# Nanobody variants against a bacterial DUF5615 protein

The target was a bacterial DUF5615 domain-containing protein.

Target sequence: MSLQFLIDENLSNQYCIQLLRRSPQLVVHAIGQEGVPGYGAPDPEILRWCEDNDFVLVTEDRRSMPGHLEAHLAAGGHVPGILTLRPWASMGEVIEELLLLADVAVPDDLRDQLVFIPV

Starting nanobody, numbered sequentially along the chain: EVQLVESGGGLVQPGGSLRLSCAASGFSLRVLYLSWVRQAPGKGLEWVATIIQVRDKIDYVDSVKGRFTISRDNAKKSLYLQMNSLRAEDTAVYYCAKESDRSPDPGDFYRGQGTLVTVSS

Computed backbone of the complex, before any changes:
Amino acid sequence: MSLQFLIDENLSNQYCIQLLRRSPQLVVHAIGQEGVPGYGAPDPEILRWCEDNDFVLVTEDRRSMPGHLEAHLAAGGHVPGILTLRPWASMGEVIEELLLLADVAVPDDLRDQLVFIPV
Amino acid sequence: EVQLVESGGGLVQPGGSLRLSCAASGFSLRVLYLSWVRQAPGKGLEWVATIIQVRDKIDYVDSVKGRFTISRDNAKKSLYLQMNSLRAEDTAVYYCAKESDRSPDPGDFYRGQGTLVTVSS
């Protein structure tokens, strides 16, 4: 079972476009698309949606997301994973990392973790 | 909760060998990179080796290349450092290390209590 990515609303729409050009079978969505959380959805709601739908969240939120994850886990929740961009990472580097993870990782590899990428 | 526990240190003669172990829990070993770092008496921390399994990548500091081998056993949730041809300058407390998942600050990492390696004739 391959990883599925949800792209945070603050990231360029080019992430989905470029990922799908490189890997057309990849399941990737962006906040605001039909069937996913809408723009402005609070982080706890996004984490619940990711848990219910088996999506790994990709975000720039390095400051508040660790606290939100901690609260979600403390309430008995789980996440498929959270990938947080390093401040210096270029879009190209992040795309390569997401493609690598989609190729070699399985859902349990990121379960309940927040990982800064590129690794 | 992330936990790292190092073991396998001891006293060994120059030219000897030791195998260090690190028992890891609270995170998946397959995706993240794991490192060995060491601290010689009176010195700062020195990076020794890193393994990133998903990238099929292993790196060493030049001074240990050809002598040390980092490996992992995901089923046992363990990281290893095989140290051969030990020299006096390898004397240090050795730590396994994992990058923090709670802070964006560079240099924040989890480590255990360490295990002492003494190389002396």
């Amino acid at each position: 079972m391959s990883l599925q990515f949800l792209i945070d609303e603050n990231l360029s729409n080019q992430y989905c476009i470029q990922l799908l050009r490189r890997s057309p079978q990849l399941v990737v969505h962006a906040i605001g698309q039909e069937g996913v959380p809408g723009y402005g959805a609070p982080d706890p709601e996004i984490l619940r949606w990711c848990e219910d739908n088996d999506f790994v969240l990709v975000t720039e939120d390095r400051r508040s997301m660790p606290g939100h994850l901690e609260a979600h886990l403390a309430a008995g929740g789980h996440v498929p994973g959270i990938l947080t961009l390093r401040p210096w990472a270029s879009m190209g580097e992040v795309i390569e990392e997401l493609l690598l993870l989609a190729d070699v990782a399985v859902p349990d590899d990121l379960r309940d973790q927040l990982v800064f990428i590129p690794v | 909760e992330v936990q790292l526990v190092e073991s396998g240190g001891g006293l060994v003669q120059p030219g000897g060998s030791l195998r260090l172990s690190c028992a890891a829990s609270g995170f998946s070993l397959r995706v993240l990179y794991l490192s060995w770092v060491r601290q010689a008496p009176g010195k700062g921390l020195e990076w020794v080796a890193t393994i990133i399994q998903v990238r099929d990548k292993i790196d060493y500091v030049d001074s240990v290349k050809g002598r040390f081998t980092i490996s992992r056993d995901n089923a046992k949730k363990s990281l290893y450092l095989q140290m051969n041809s030990l020299r006096a300058e390898d004397t240090a407390v050795y730590y396994c290390a994992k990058e923090s998942d709670r802070s964006p600050d560079p240099g924040d990492f989890y480590r255990g209590q360490g295990t002492l390696v003494t190389v002396s004739s």

All structures and changes in binding were computational predictions, not laboratory measurements.

## 1. E99L

The edit E99L replaced a CDR3 glutamate that formed a salt bridge with target R86 and lay against target F116. Predicted affinity was lower than for the starting design, which remained the template. No reliable pose emerged, possibly because leucine cannot pair with the arginine's charge.

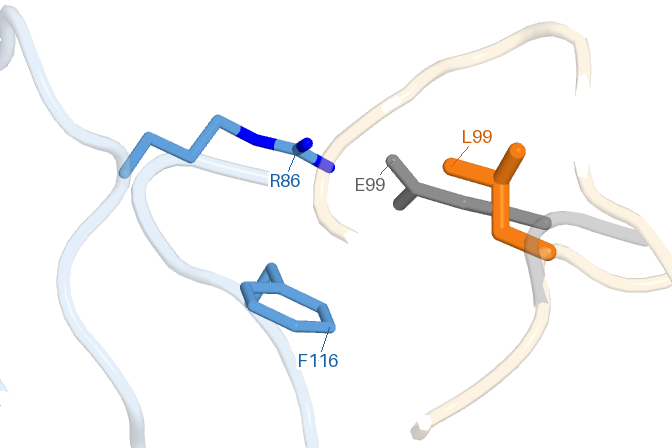
E99L near target R86 and F116, with the old side chain gray, the new one orange and target residues blue. These views use one predicted model apiece and draw its polar contacts as dashes; the discussion ignores those that don't recur across predictions.

## 2. F27N

In CDR1, F27N changed a phenylalanine that only grazed target Q113. The edit was predicted to destabilize the complex and was dropped. The nanobody could not be placed with confidence. So slight a contact does not explain this, though the ring may have supported the loop's shape.

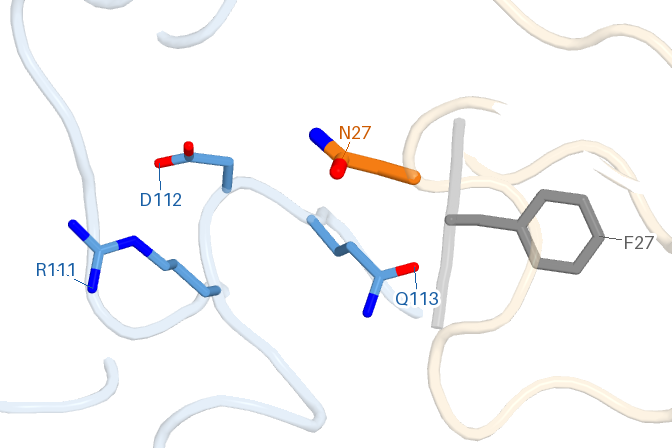
F27N laid onto the template's pose, near target R111, D112 and Q113.

## 3. E99D

E99D shortened the CDR3 acid that met target R86 and F116. It was expected to hurt binding, and the template kept E99. The pose was uncertain despite the conserved charge, suggesting that the salt bridge also needed glutamate's reach.

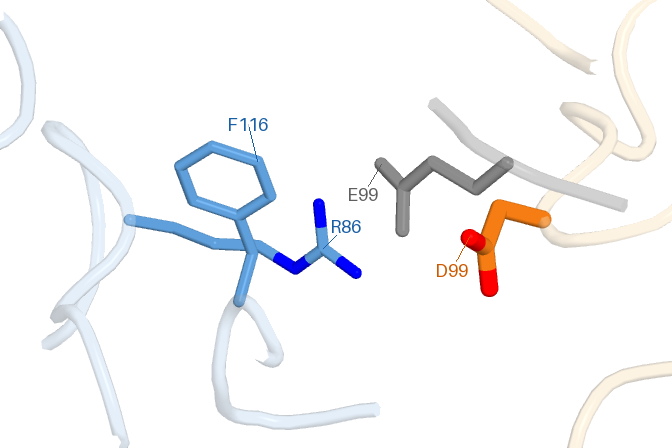
E99D laid onto the template's pose, beside target R86 and F116.

## 4. Y33R

Y33R replaced a CDR1 tyrosine resting on target V119. Predicted affinity was higher, and this candidate became the template. R33 kept that contact and added a hydrogen bond to the V119 backbone, which may have outweighed repulsion from nearby target R86. In CDR3, R102 also gained contact with target P66, and P104 with target P87 and F116.

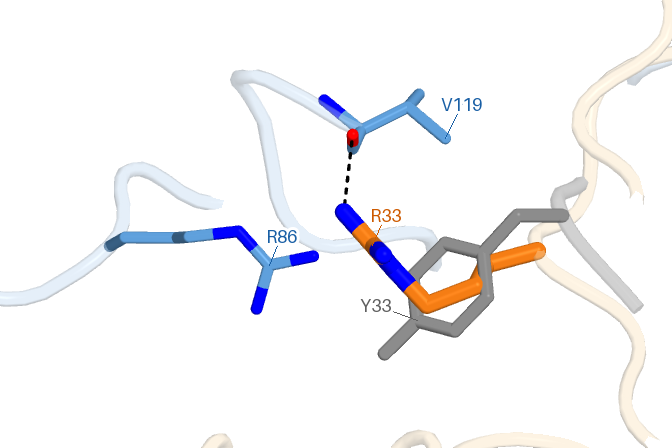
Y33R beside target R86 and V119.

## 5. V54L+D101N

V54L+D101N enlarged a CDR2 valine touching target V104 and neutralized a CDR3 aspartate touching target L114. The pair was predicted to stabilize the complex, and both edits were carried forward. L54 lay against target L100 and L101, while N101 stayed on target L114. Binder V31 reached target L101, and a backbone hydrogen bond to target Q113 moved from binder S28 to G26. Leucine plausibly suited the hydrophobic helix surface, but neither edit was tested alone.

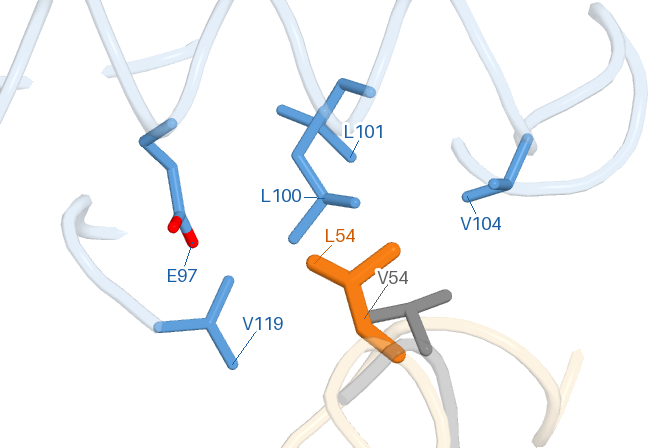
V54L among target L100, L101 and V104.

## 6. R55S

R55S removed a CDR2 arginine that formed a salt bridge with target E97 and a hydrogen bond to the backbone of target V119. Predicted affinity was far lower, so R55 stayed. Serine merely brushed target L100, apparently too short to reach either partner.

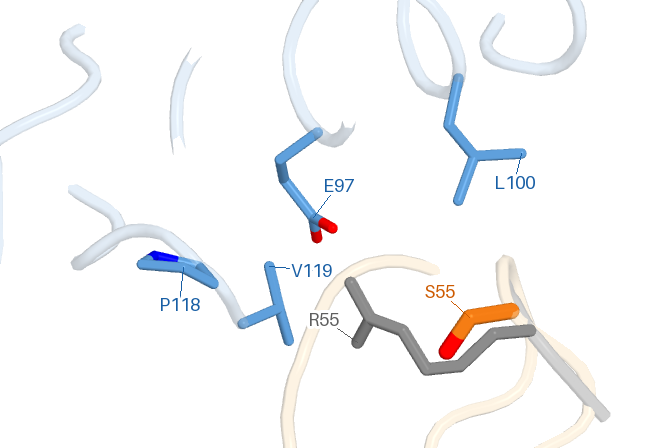
R55S with target E97, L100 and V119.

## 7. R55L+N101D

R55L+N101D altered the arginine linked to target E97 and V119, and restored aspartate at the CDR3 position touching target L114. The candidate was expected to hurt binding greatly and was discarded. L55 rested on target L100, while D101 only skimmed target P66, L114 and F116. Loss of the arginine's polar bonds probably contributed, although the two effects were not separated.

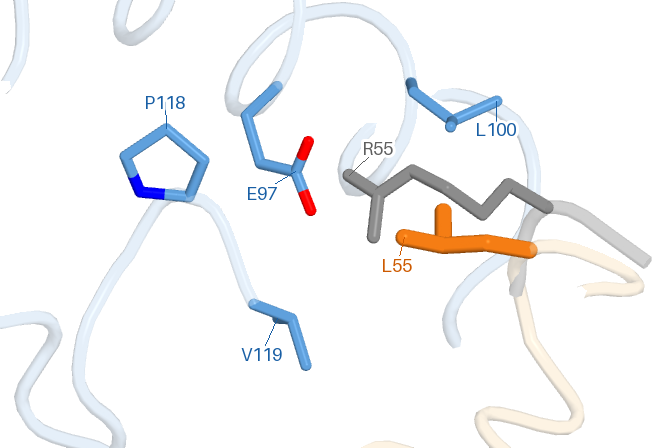
R55L with target E97, L100 and V119.

## 8. R33W+R102Q

Two arginines changed in R33W+R102Q: R33 in CDR1 bonded to target V119, and R102 in CDR3 lay on target P66 and paired with target E70. The edits were predicted to destabilize the complex severely, and neither was kept. W33 hardly met target V119, and Q102 made only glancing contacts. Losing both a hydrogen bond and a salt bridge was a likely cause, with each edit's share unknown.

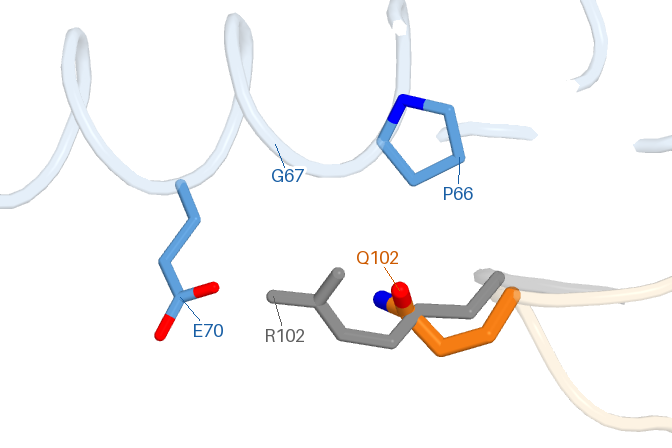
R102Q near target P66, G67 and E70.

## 9. E99M+N101R

Within CDR3, E99M+N101R replaced the partner of target R86 and the asparagine on target L114. Predicted affinity was much lower, leaving the template unchanged. In a shifted pose, R101 formed hydrogen bonds with target D109, Q113 and F116, while M99 leaned on target R86 without pairing its charge. The new bonds apparently could not offset the lost salt bridge and disturbed CDR1 contacts.

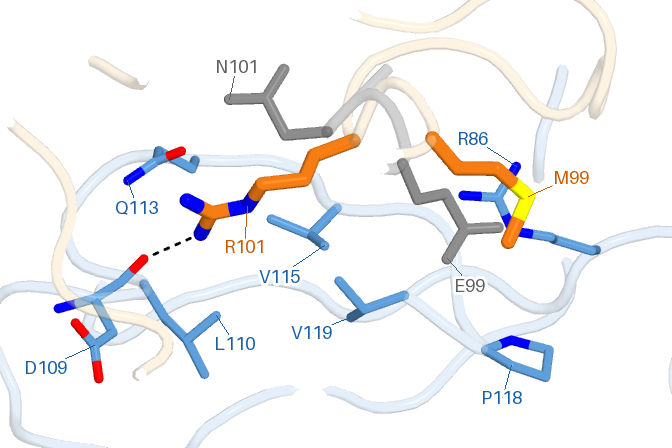
E99M+N101R with the template laid onto the new pose, near target R86, D109, Q113 and V115.

## 10. N101S

N101S put a smaller polar residue at the CDR3 position touching target L114. Predicted affinity was essentially unchanged, and N101 was retained. Serine bonded to the backbone of target L114, while binder G26 lost its bond to target Q113, perhaps an even trade.

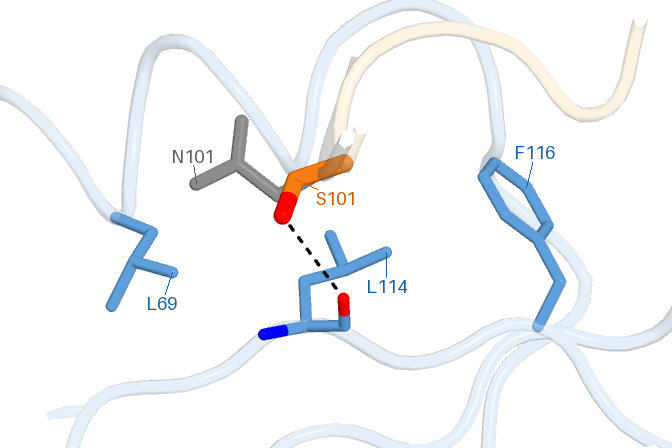
N101S near target L69, L114 and F116.

## 11. R55F

R55F placed an aromatic ring where the CDR2 arginine bonded to target E97 and V119. The edit was expected to hurt and was not adopted. Phenylalanine spread across target E97, L100, L101, V104 and V119, yet broad packing seemed an incomplete substitute for arginine's charge and hydrogen bonding.

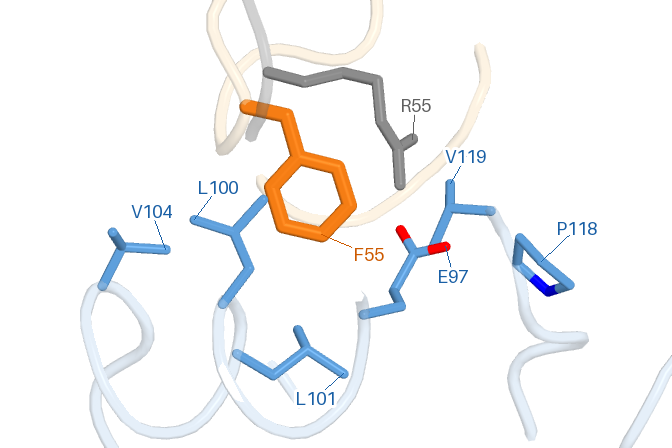
R55F among target E97, L100, L101, V104 and V119.

## 12. R30Y+L54D

R30Y+L54D changed a CDR1 arginine bonded to target D109 and the backbone of target V104, along with the CDR2 leucine on target L100 and L101. The pair was predicted to destabilize the complex strongly and was set aside. No dependable pose resulted. A lost salt bridge, an acid facing hydrophobic residues, or both could have been responsible.

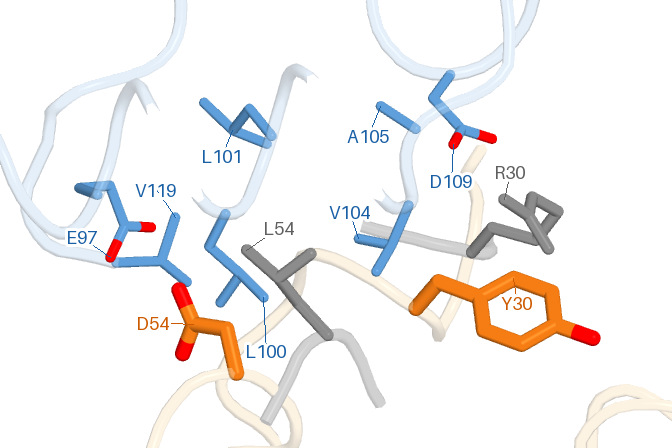
R30Y+L54D near target L100, L101, V104 and D109.

## 13. R33E

R33E reversed the charge of the CDR1 residue that held target V119 and sat near target R86. Predicted affinity was far lower, and the template kept R33. Glutamate scarcely reached target V119, and binder G26 lost its bond to target Q113. Although an acid might seem to suit target R86, donating a hydrogen bond to the end of the target chain probably mattered more.

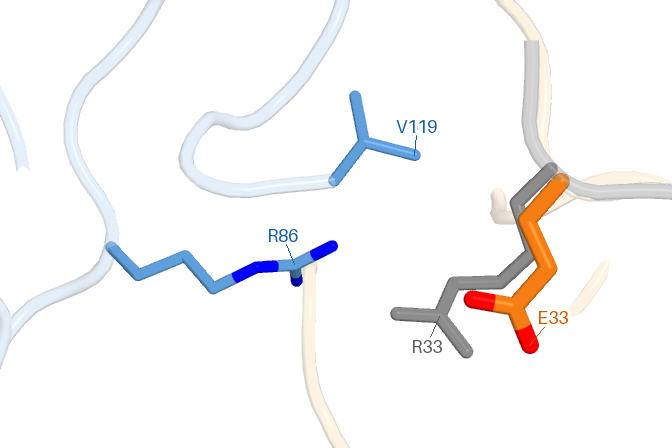
R33E beside target R86 and V119.

## 14. R30K

R30K substituted lysine for the CDR1 arginine engaging target D109 and V104. It was expected neither to help nor to hurt, so the template stood. Lysine reproduced both the salt bridge and the backbone hydrogen bond, suggesting that either long, basic side chain could serve.

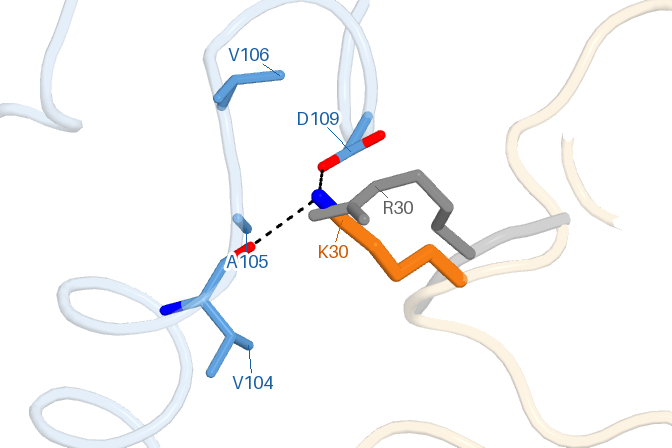
R30K with target V104 and D109.

## 15. L32Y+R55N

L32Y+R55N replaced the CDR1 leucine on target V115 and the CDR2 arginine bonded to target E97 and V119. Predicted affinity was lower, and both edits were dropped. Y32 kept contact with target V115 and added hydrogen bonds to target Q113 and L114, but N55 only grazed target L100. The loss was consistent with other replacements of R55, though the tyrosine's own effect was unresolved.

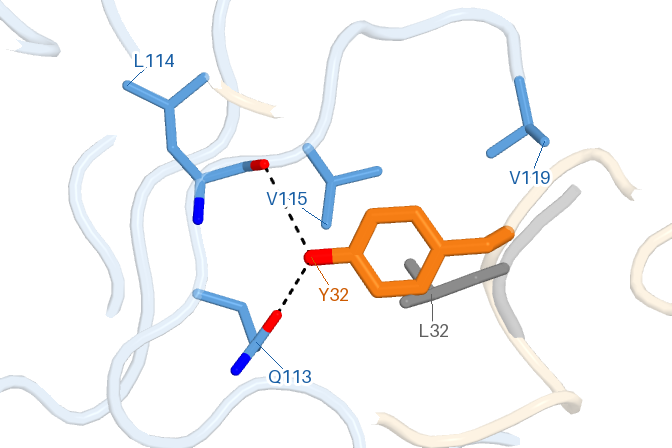
L32Y near target Q113, L114 and V115.

## 16. L32S

L32S exchanged the CDR1 leucine on target V115 for a small polar residue. The edit was predicted to stabilize the complex and entered the template. Serine made only faint contact with target V119, and binder V31 left target L101. These contacts did not explain the gain.

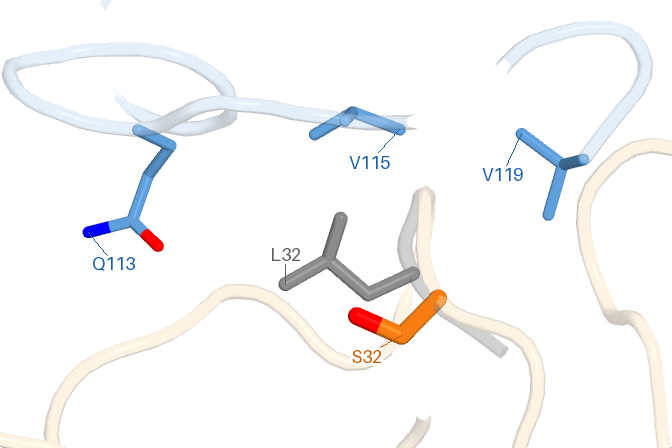
L32S near target Q113, V115 and V119.

## 17. S28H

S28H enlarged a CDR1 serine that sat against target D109 and formed a hydrogen bond with it. The edit was expected to hurt, so S28 remained. Histidine bonded to the backbones of target D108 and R111 and touched target D109, L110 and Q113. However, binder R33, L54 and R55 each lost an interaction with target V119, which may have cost more than the local gains.

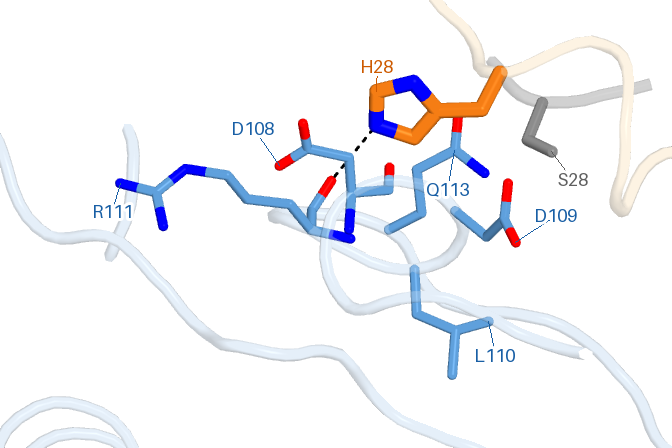
S28H among target D108, D109, L110, R111 and Q113.

## Final design and target preferences

The best design carried L32S+Y33R+V54L+D101N. Its predicted affinity was far higher than the starting design's, and its interface was modelled with confidence.

Final sequence: EVQLVESGGGLVQPGGSLRLSCAASGFSLRVSRLSWVRQAPGKGLEWVATIIQLRDKIDYVDSVKGRFTISRDNAKKSLYLQMNSLRAEDTAVYYCAKESNRSPDPGDFYRGQGTLVTVSS

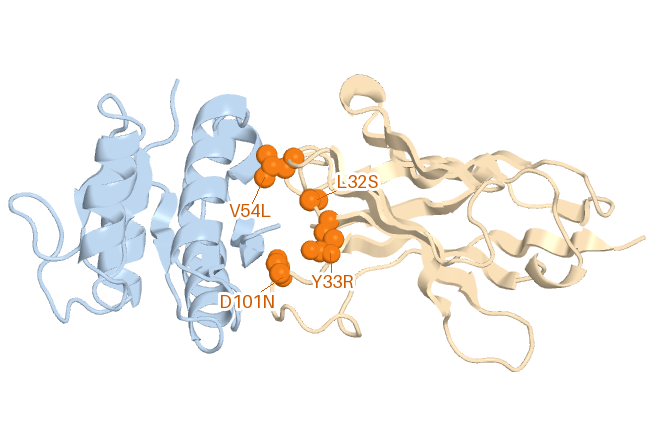
The final complex, with the target pale blue, the binder pale orange and side chains that differ from the start as orange spheres.

The predictions favored long, charged binder side chains with specific partners: E99 for target R86, R55 for target E97, and both R33 and R55 for the backbone of target V119. Arginine or lysine at binder position 30 suited target D109. Binder L54 on target L100 and L101, and binder R102 beside target P66 and E70, also appeared useful, although both were edited only in combinations. Elsewhere in the binder, the predictions preferred serine at 28 and 32 and phenylalanine at 27, and accepted asparagine or serine at 101.

They disfavored shortening or neutralizing binder E99, replacing R55 with an uncharged residue, and placing an acid at 33 or, less certainly, 54. Extra contacts from bulky side chains did not raise predicted affinity when they came at the expense of the salt bridges or the bonds to target V119.